Interviewer: A lone tryptophan sits in the site on our target, a bacterial methylated-DNA-[protein]-cysteine S-methyltransferase DNA binding domain-containing protein. The binder is an antibody Fv.

Target: MNKFTERTIKIILSIPAGKIMTYGQIARLAGNPRAARQVVRILHAISHIHHLPWHRVVNAKGEIAIKDDESRFIQVALLKKEGVEFDGNGRILMEKYLNEPDEIDFREKGS

Starting design: VH: QVQLVQSGAEVKKPGASVKVSCKAFGYTLTDHNVHWVRQAPGQGLEWVGWIDPKSGDTNYAQKFQGRVTMTRDTSISTAYMELSRLRSDDTAVYYCARTVFPMNLLVIWGQGTMVTVSS VL: DIQMTQSPSSVSASVGDRVTIACRASESVGEYLNWYQQRPGKAPQLLIYAADLLYSGVPSRFSGSGSGTDFTLTINSLQPEDFATYYCQQSYSEPLTFGGGTKLEIK

How should we read the trials?

Designer: Structures and outcomes alike come from computation, not from measurement. Each trial is compared with the baseline, the best design so far. Binder residues are marked heavy or light and numbered sequentially along each chain, not by an antibody scheme. Unmarked residues are the target's.

Interviewer: Heavy Phe101 rests against Leu43 and His44, with a backbone hydrogen bond to Ser71, and light Tyr49 covers Ile74. Could heavy p.Phe101Asn + light p.Tyr49Glu boost binding?

Designer: No, predicted binding falls sharply. No reliable complex emerges, so contacts cannot explain it, though swapping two rings for polar groups may sacrifice hydrophobic packing.

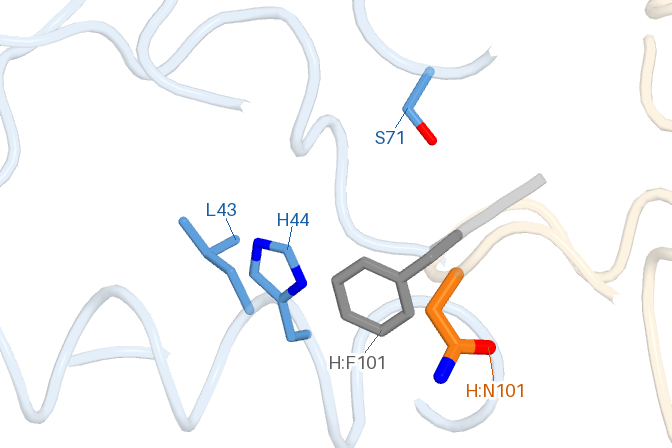
Heavy p.Phe101Asn near Leu43, His44 and Ser71, with the old side chain gray, the new one orange and target residues blue. Only one of the repeated predictions is pictured each time, with dashes for its possible hydrogen bonds; the text goes by what most predictions agree on, which may be fewer bonds.

Interviewer: Heavy Arg98 forms salt bridges with Asp68 and Glu70, heavy Ile108 grazes Glu70, and light Leu53 meets Ala77, Leu78 and Lys81. Does heavy p.Arg98Asn + heavy p.Ile108His + light p.Leu53Ser make a weaker binder?

Designer: Yes, far weaker in the prediction, and its placement is uncertain. Losing the charge pairs and the leucine's packing could both contribute.

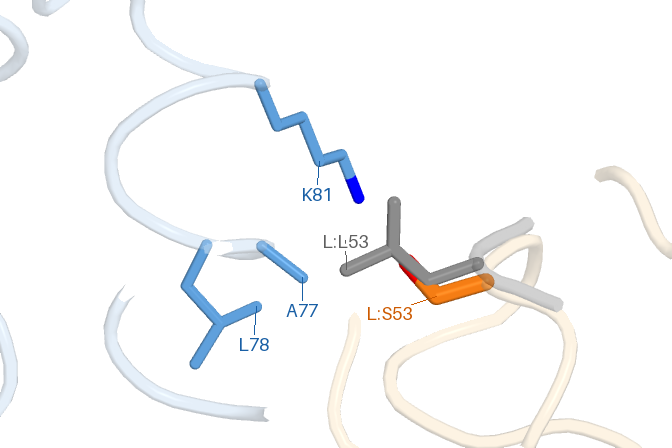
Light p.Leu53Ser beside Ala77, Leu78 and Lys81.

Interviewer: Heavy Val107 brushes Glu70, light Tyr32 leans on His51, and light Leu53 has those same helical neighbours. What is your estimate for heavy p.Val107Arg + light p.Tyr32Ser + light p.Leu53Trp?

Designer: It weakens binding greatly, by this estimate. Tryptophan might crowd the helix, but without a trustworthy structure that is a guess.

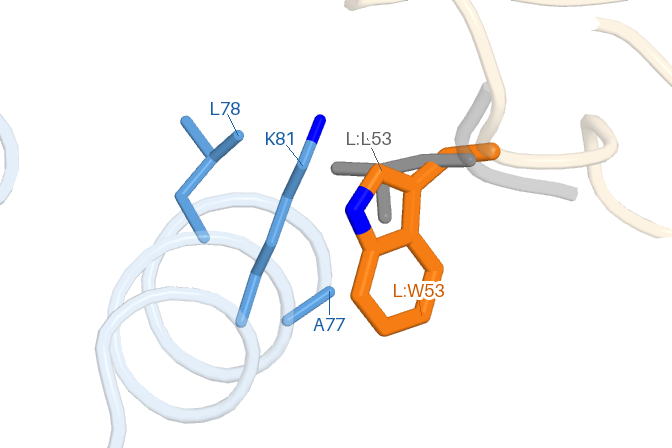
Light p.Leu53Trp beside Ala77, Leu78 and Lys81.

Interviewer: Heavy Phe101 sits on Leu43 and His44, heavy Ile108 skims Glu70, and light Tyr92 holds His51 through packing and a backbone bond. Heavy p.Phe101Gln + heavy p.Ile108Lys + light p.Tyr92Ser: gain, loss or wash?

Designer: A predicted wash, so the baseline stays. The glutamine lies against His44 and hydrogen-bonds to its backbone, while the bonds to Ser71 and His51 survive. New His48 contacts from heavy Trp50 and heavy Pro102 may help offset the missing rings.

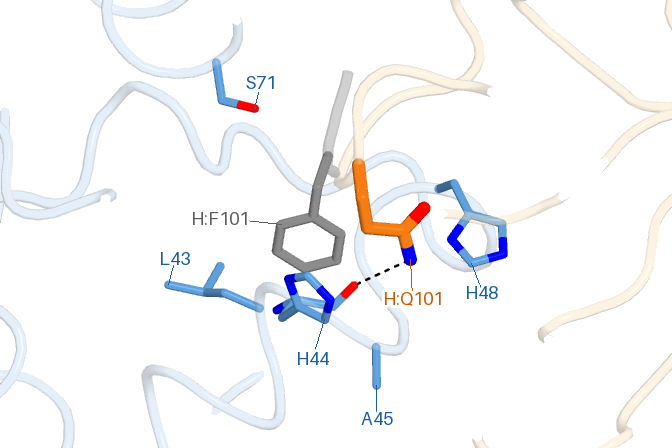
Heavy p.Phe101Gln among Leu43, His44, His48 and Ser71.

Interviewer: Take heavy Arg98, paired with Asp68 and Glu70, and that same phenylalanine on Leu43 and His44. How does heavy p.Arg98Gly + heavy p.Phe101Tyr alter recognition?

Designer: Modelled recognition worsens. The tyrosine keeps the packing and adds Ile66, but loses the Ser71 bond. Glycine reaches neither acid, and heavy His32 leaves Asp68. I suspect the missing salt bridges, though the trial doesn't isolate them.

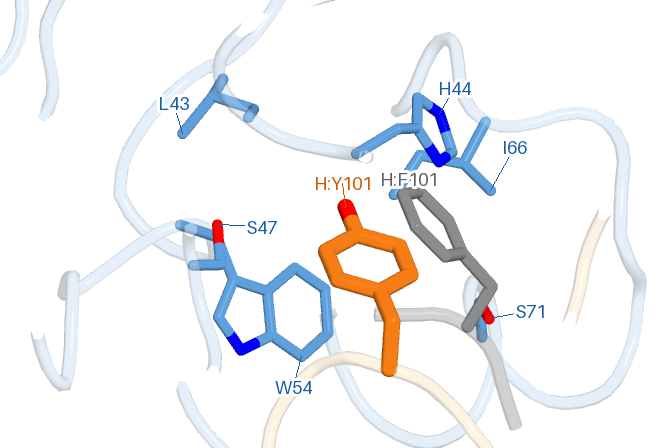
Heavy p.Phe101Tyr among Leu43, His44, Ile66 and Ser71.

Interviewer: Next to heavy Phe101 and its Leu43 and His44 contacts, heavy Pro102 touches Ser47 and Trp54. Classify heavy p.Phe101Ala + heavy p.Pro102Phe: affinity-enhancing, affinity-reducing or neutral?

Designer: Affinity-enhancing, as computed, and both changes enter the baseline. The ring effectively moves along by one position: heavy Phe102 meets Leu43, His44, Trp54 and Ile66. The alanine nestles against Trp54 and Ser71, keeping the backbone bond. Together they probably fill this largely hydrophobic patch better.

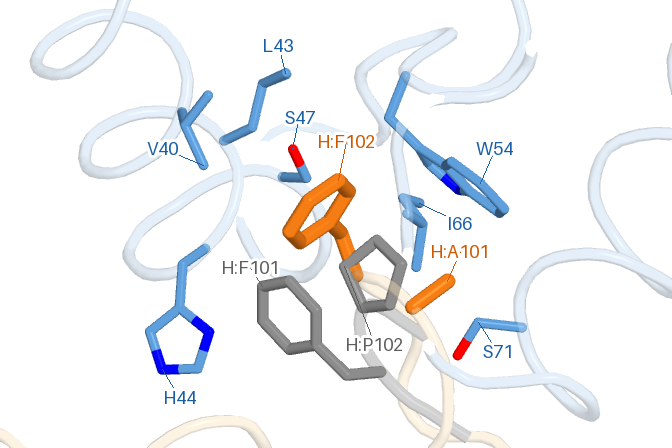
Heavy p.Phe101Ala + heavy p.Pro102Phe among Leu43, His44, Trp54, Ile66 and Ser71.

Interviewer: Heavy Phe102 now occupies that patch, heavy Arg98 bridges the acids, and heavy Asn104 touches His48. Could heavy p.Arg98His + heavy p.Phe102Thr + heavy p.Asn104Tyr boost binding?

Designer: No, binding is expected to drop. Threonine hydrogen-bonds to Trp54 and tyrosine to His48, but those bonds apparently cannot repay the loss of the salt bridges and the ring's broad packing.

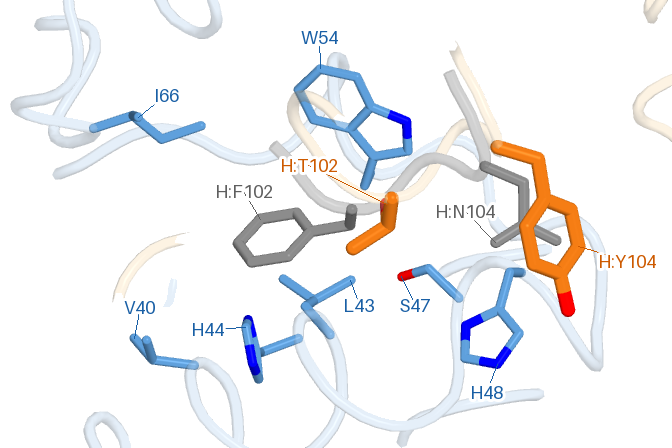
Heavy p.Phe102Thr + heavy p.Asn104Tyr near Ser47, His48 and Trp54.

Interviewer: With heavy Phe102 in the Trp54 patch, light Tyr32 on His51 and light Ser56 on Phe73, does heavy p.Phe102His + light p.Tyr32Met + light p.Ser56Asp weaken the binder?

Designer: Not weaker, just about equivalent in the prediction, so none is kept. Histidine retains much of the packing and hydrogen-bonds to the Leu43 backbone, suggesting a polar ring can serve here. Both light replacements keep their partners.

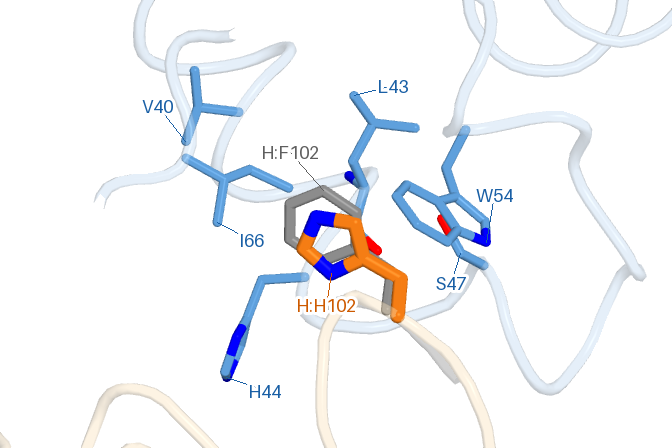
Heavy p.Phe102His among Leu43, His44, Ser47 and Trp54.

Interviewer: Heavy His32 lies against Asp68, and light Tyr49 against Ile74. Does heavy p.His32Tyr + light p.Tyr49Met strengthen, weaken or preserve binding?

Designer: Preserves it, by this estimate, leaving the baseline alone. Both contacts persist, and heavy Phe102 gains a backbone bond to Ser47. Methionine seems an adequate nonpolar partner for Ile74.

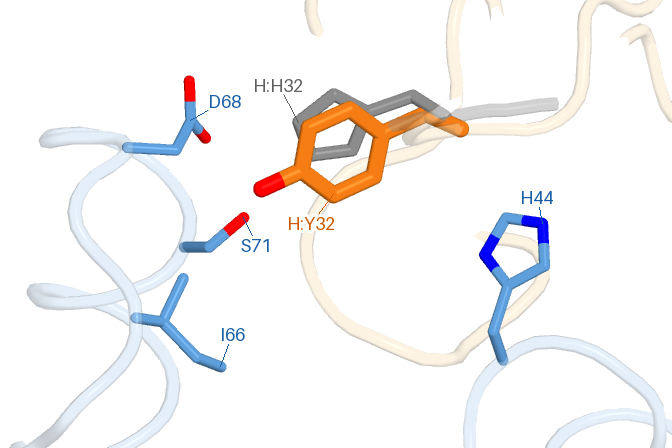
Heavy p.His32Tyr near His44, Ile66, Asp68 and Ser71.

Interviewer: Heavy Asp52 only just reaches His44, while light Tyr49 covers Ile74. Quick check on heavy p.Asp52Ile + light p.Tyr49Glu: gain, loss or wash?

Designer: A computed loss. The isoleucine finds no lasting partner, and the glutamate merely skims Ile74 and Leu78. A carboxylate is costly to pull from water and probably suits those greasy side chains poorly.

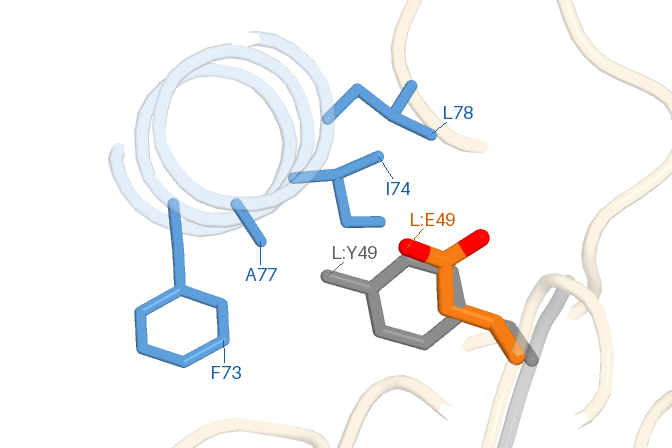
Light p.Tyr49Glu beside Phe73, Ile74, Ala77 and Leu78.

Interviewer: Heavy Val100 fits against Ser71 and Ile74, and light Asp52 forms a salt bridge with Lys81. How does heavy p.Val100Tyr + light p.Asp52Lys alter recognition?

Designer: Predicted recognition worsens greatly. The tyrosine adds Trp54 and Ile66, yet heavy Ala101 loses its backbone bond to Ser71, perhaps because the bulk displaces the loop. The lysine loses Lys81 and may repel it.

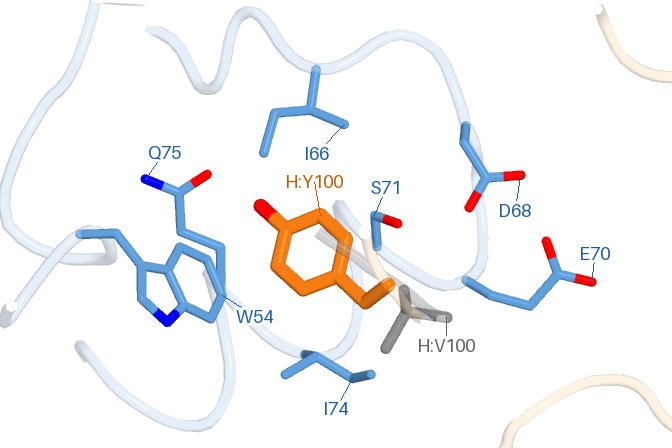
Heavy p.Val100Tyr among Trp54, Ile66, Ser71 and Ile74.

Interviewer: From that same valine on Ser71 and Ile74, and light Ser56 on Phe73, how would you classify heavy p.Val100Leu + light p.Ser56Gly?

Designer: Affinity-reducing, as modelled. Leucine adds Glu70, but heavy Ala101 again loses its Ser71 bond, along with its packing. Even modest extra bulk may be too much, although the glycine also gives up Phe73.

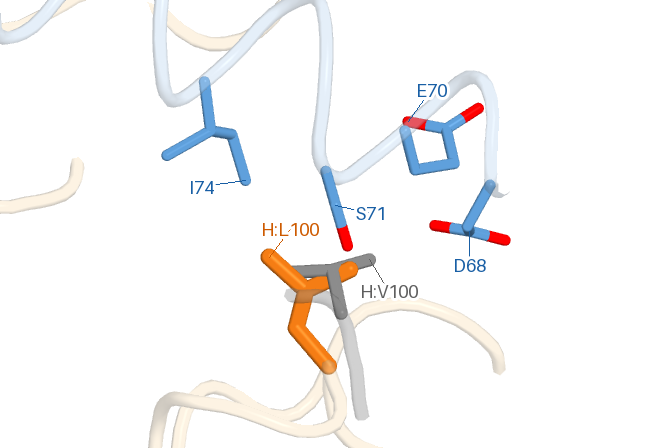
Heavy p.Val100Leu near Asp68, Glu70, Ser71 and Ile74.

Interviewer: Heavy Asn33 grazes His44 and His48, light Tyr32 meets His51, and light Ser56 meets Phe73. Could heavy p.Asn33Leu + light p.Tyr32Thr + light p.Ser56Trp boost binding?

Designer: Yes, predicted binding improves, and all three join the baseline. Leucine settles on His48, and tryptophan spans Asp69 and Phe73. The added buried surface plausibly outweighs the His51 packing lost at light positions 32 and 92, but no single change can claim the gain.

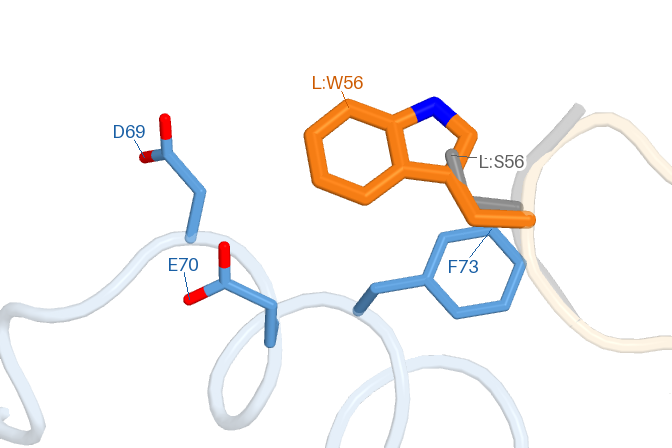
Light p.Ser56Trp beside Asp69, Glu70 and Phe73.

Interviewer: Light Asp52 pairs with Lys81, and light Tyr92 has a backbone bond to His51. Does light p.Asp52Asn + light p.Tyr92Asp make a weaker binder?

Designer: Not weaker, roughly equivalent as computed, and the baseline stands. Asparagine replaces the salt bridge with a hydrogen bond, which seems sufficient. The His51 bond survives, presumably because it needs no particular side chain.

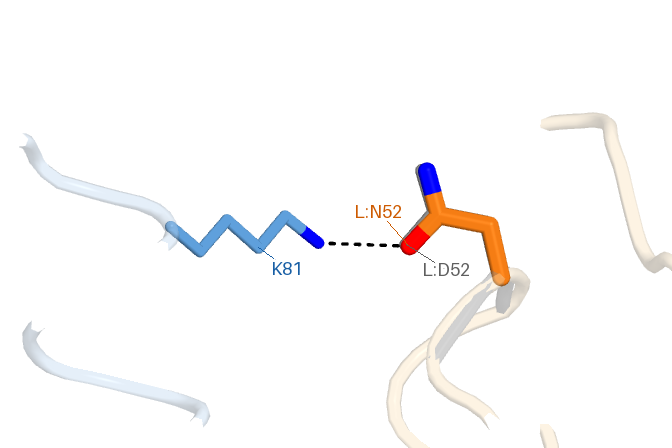
Light p.Asp52Asn beside Lys81.

Interviewer: Heavy Met103 rests on Trp54, and light Trp56 on Asp69 and Phe73. Your estimate for heavy p.Met103Glu + light p.Trp56Ser?

Designer: It weakens binding sharply, by this estimate. Glutamate still touches Trp54 and even hydrogen-bonds to it, but serine loses Asp69, and heavy Arg98 loses its bridge to Glu70. Burying a charge while removing a large ring could explain the drop.

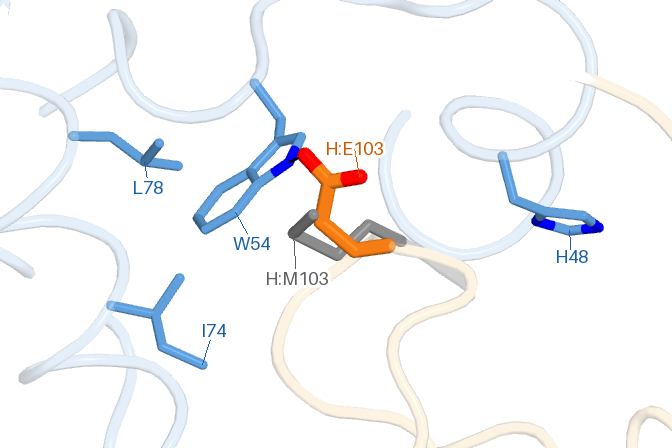
Heavy p.Met103Glu among His48, Trp54, Ile74 and Leu78.

Interviewer: In this baseline, heavy Ile108 contacts Glu70, and light Tyr49 covers Ile74 and Leu78. Heavy p.Ile108Thr + light p.Tyr49Asp: gain, loss or wash?

Designer: A large predicted loss. Threonine lets go of Glu70, and aspartate scarcely reaches Ile74. Every design with an acid at light position 49 fares worse, which suggests a need for nonpolar surface, though each carries another change.

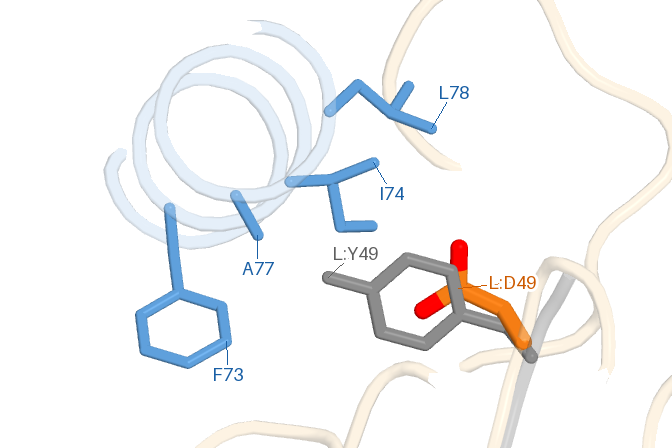
Light p.Tyr49Asp beside Phe73, Ile74, Ala77 and Leu78.

Interviewer: Heavy Leu33 touches His48, while heavy Leu106 has no consistent target partner. How does heavy p.Leu33Tyr + heavy p.Leu106Met alter recognition?

Designer: Modelled recognition improves, and both are carried forward. The tyrosine lies against His44 and His48 and hydrogen-bonds to the backbones of His44 and Ala45, while some neighbouring contacts come and go. A ring with a polar tip seems well matched here. The methionine stays off the target, but could help indirectly.

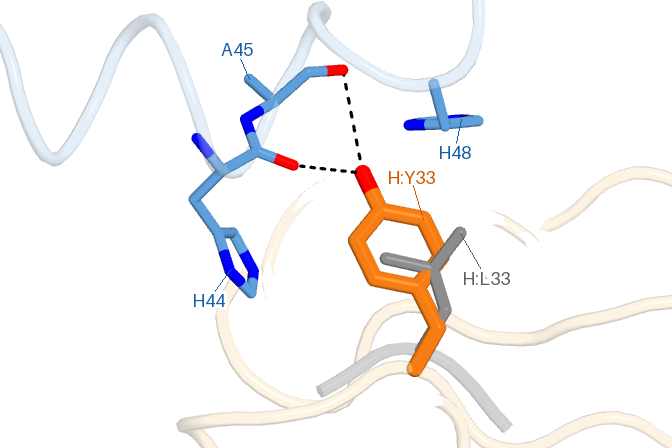
Heavy p.Leu33Tyr beside His44, Ala45 and His48.

Interviewer: Heavy Ala101 touches Ile66 and bonds to Ser71, heavy Met103 meets Trp54, and light Glu31 forms a salt bridge with Lys81. Classify heavy p.Ala101Val + heavy p.Met103His + light p.Glu31Asp.

Designer: Neutral in the prediction, so they are not adopted. Valine and histidine keep those contacts, while the shorter aspartate hardly reaches Lys81. New His48 contacts from heavy Tyr33, heavy Trp50 and heavy Phe102 may compensate.

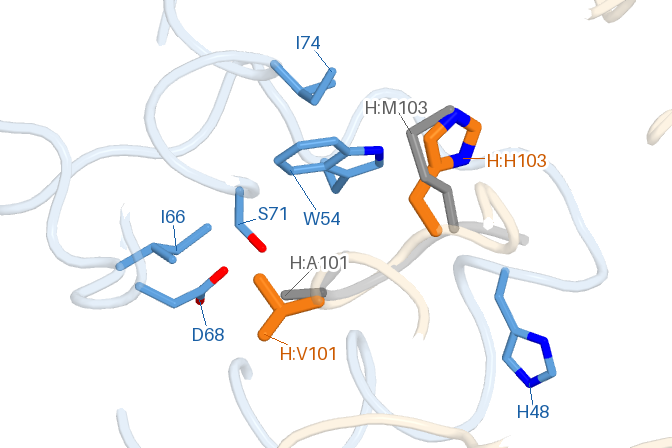
Heavy p.Ala101Val + heavy p.Met103His among His48, Trp54, Ile66 and Ser71.

Interviewer: Which design comes out best overall?

Designer: The one carrying heavy p.Asn33Tyr + p.Phe101Ala + p.Pro102Phe + p.Leu106Met and light p.Tyr32Thr + p.Ser56Trp. It is predicted to bind far better than the start, with a confidently modelled interface.

Final design: VH: QVQLVQSGAEVKKPGASVKVSCKAFGYTLTDHYVHWVRQAPGQGLEWVGWIDPKSGDTNYAQKFQGRVTMTRDTSISTAYMELSRLRSDDTAVYYCARTVAFMNLMVIWGQGTMVTVSS VL: DIQMTQSPSSVSASVGDRVTIACRASESVGETLNWYQQRPGKAPQLLIYAADLLYWGVPSRFSGSGSGTDFTLTINSLQPEDFATYYCQQSYSEPLTFGGGTKLEIK

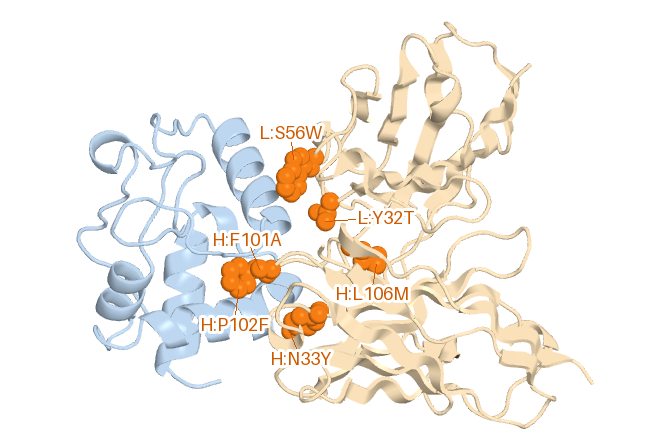
The whole final complex, with the target pale blue, the binder pale orange and side chains that differ from the start as orange spheres.

Interviewer: So what does this target want from a binder?

Designer: The changes come in groups, so these preferences are inferred. At the centre, the predictions favor a ring at heavy 102 against Leu43, His44, Trp54 and Ile66, beside a small residue at heavy 101 whose backbone bonds to Ser71. They favor compact valine at heavy 100, methionine or histidine at heavy 103 against Trp54, and arginine at heavy 98 for Asp68 and Glu70.

Around that, they favor tyrosine at heavy 33 for His44 and His48, tryptophan at light 56 for Asp69 and Phe73, tyrosine or methionine at light 49 over Ile74, and an acid or amide at light 52 for Lys81. Light 92 is permissive, probably because it works through its backbone.

They disfavor acids at light 49 or heavy 103, extra bulk at heavy 100, a positive charge facing Lys81, and removing heavy Arg98.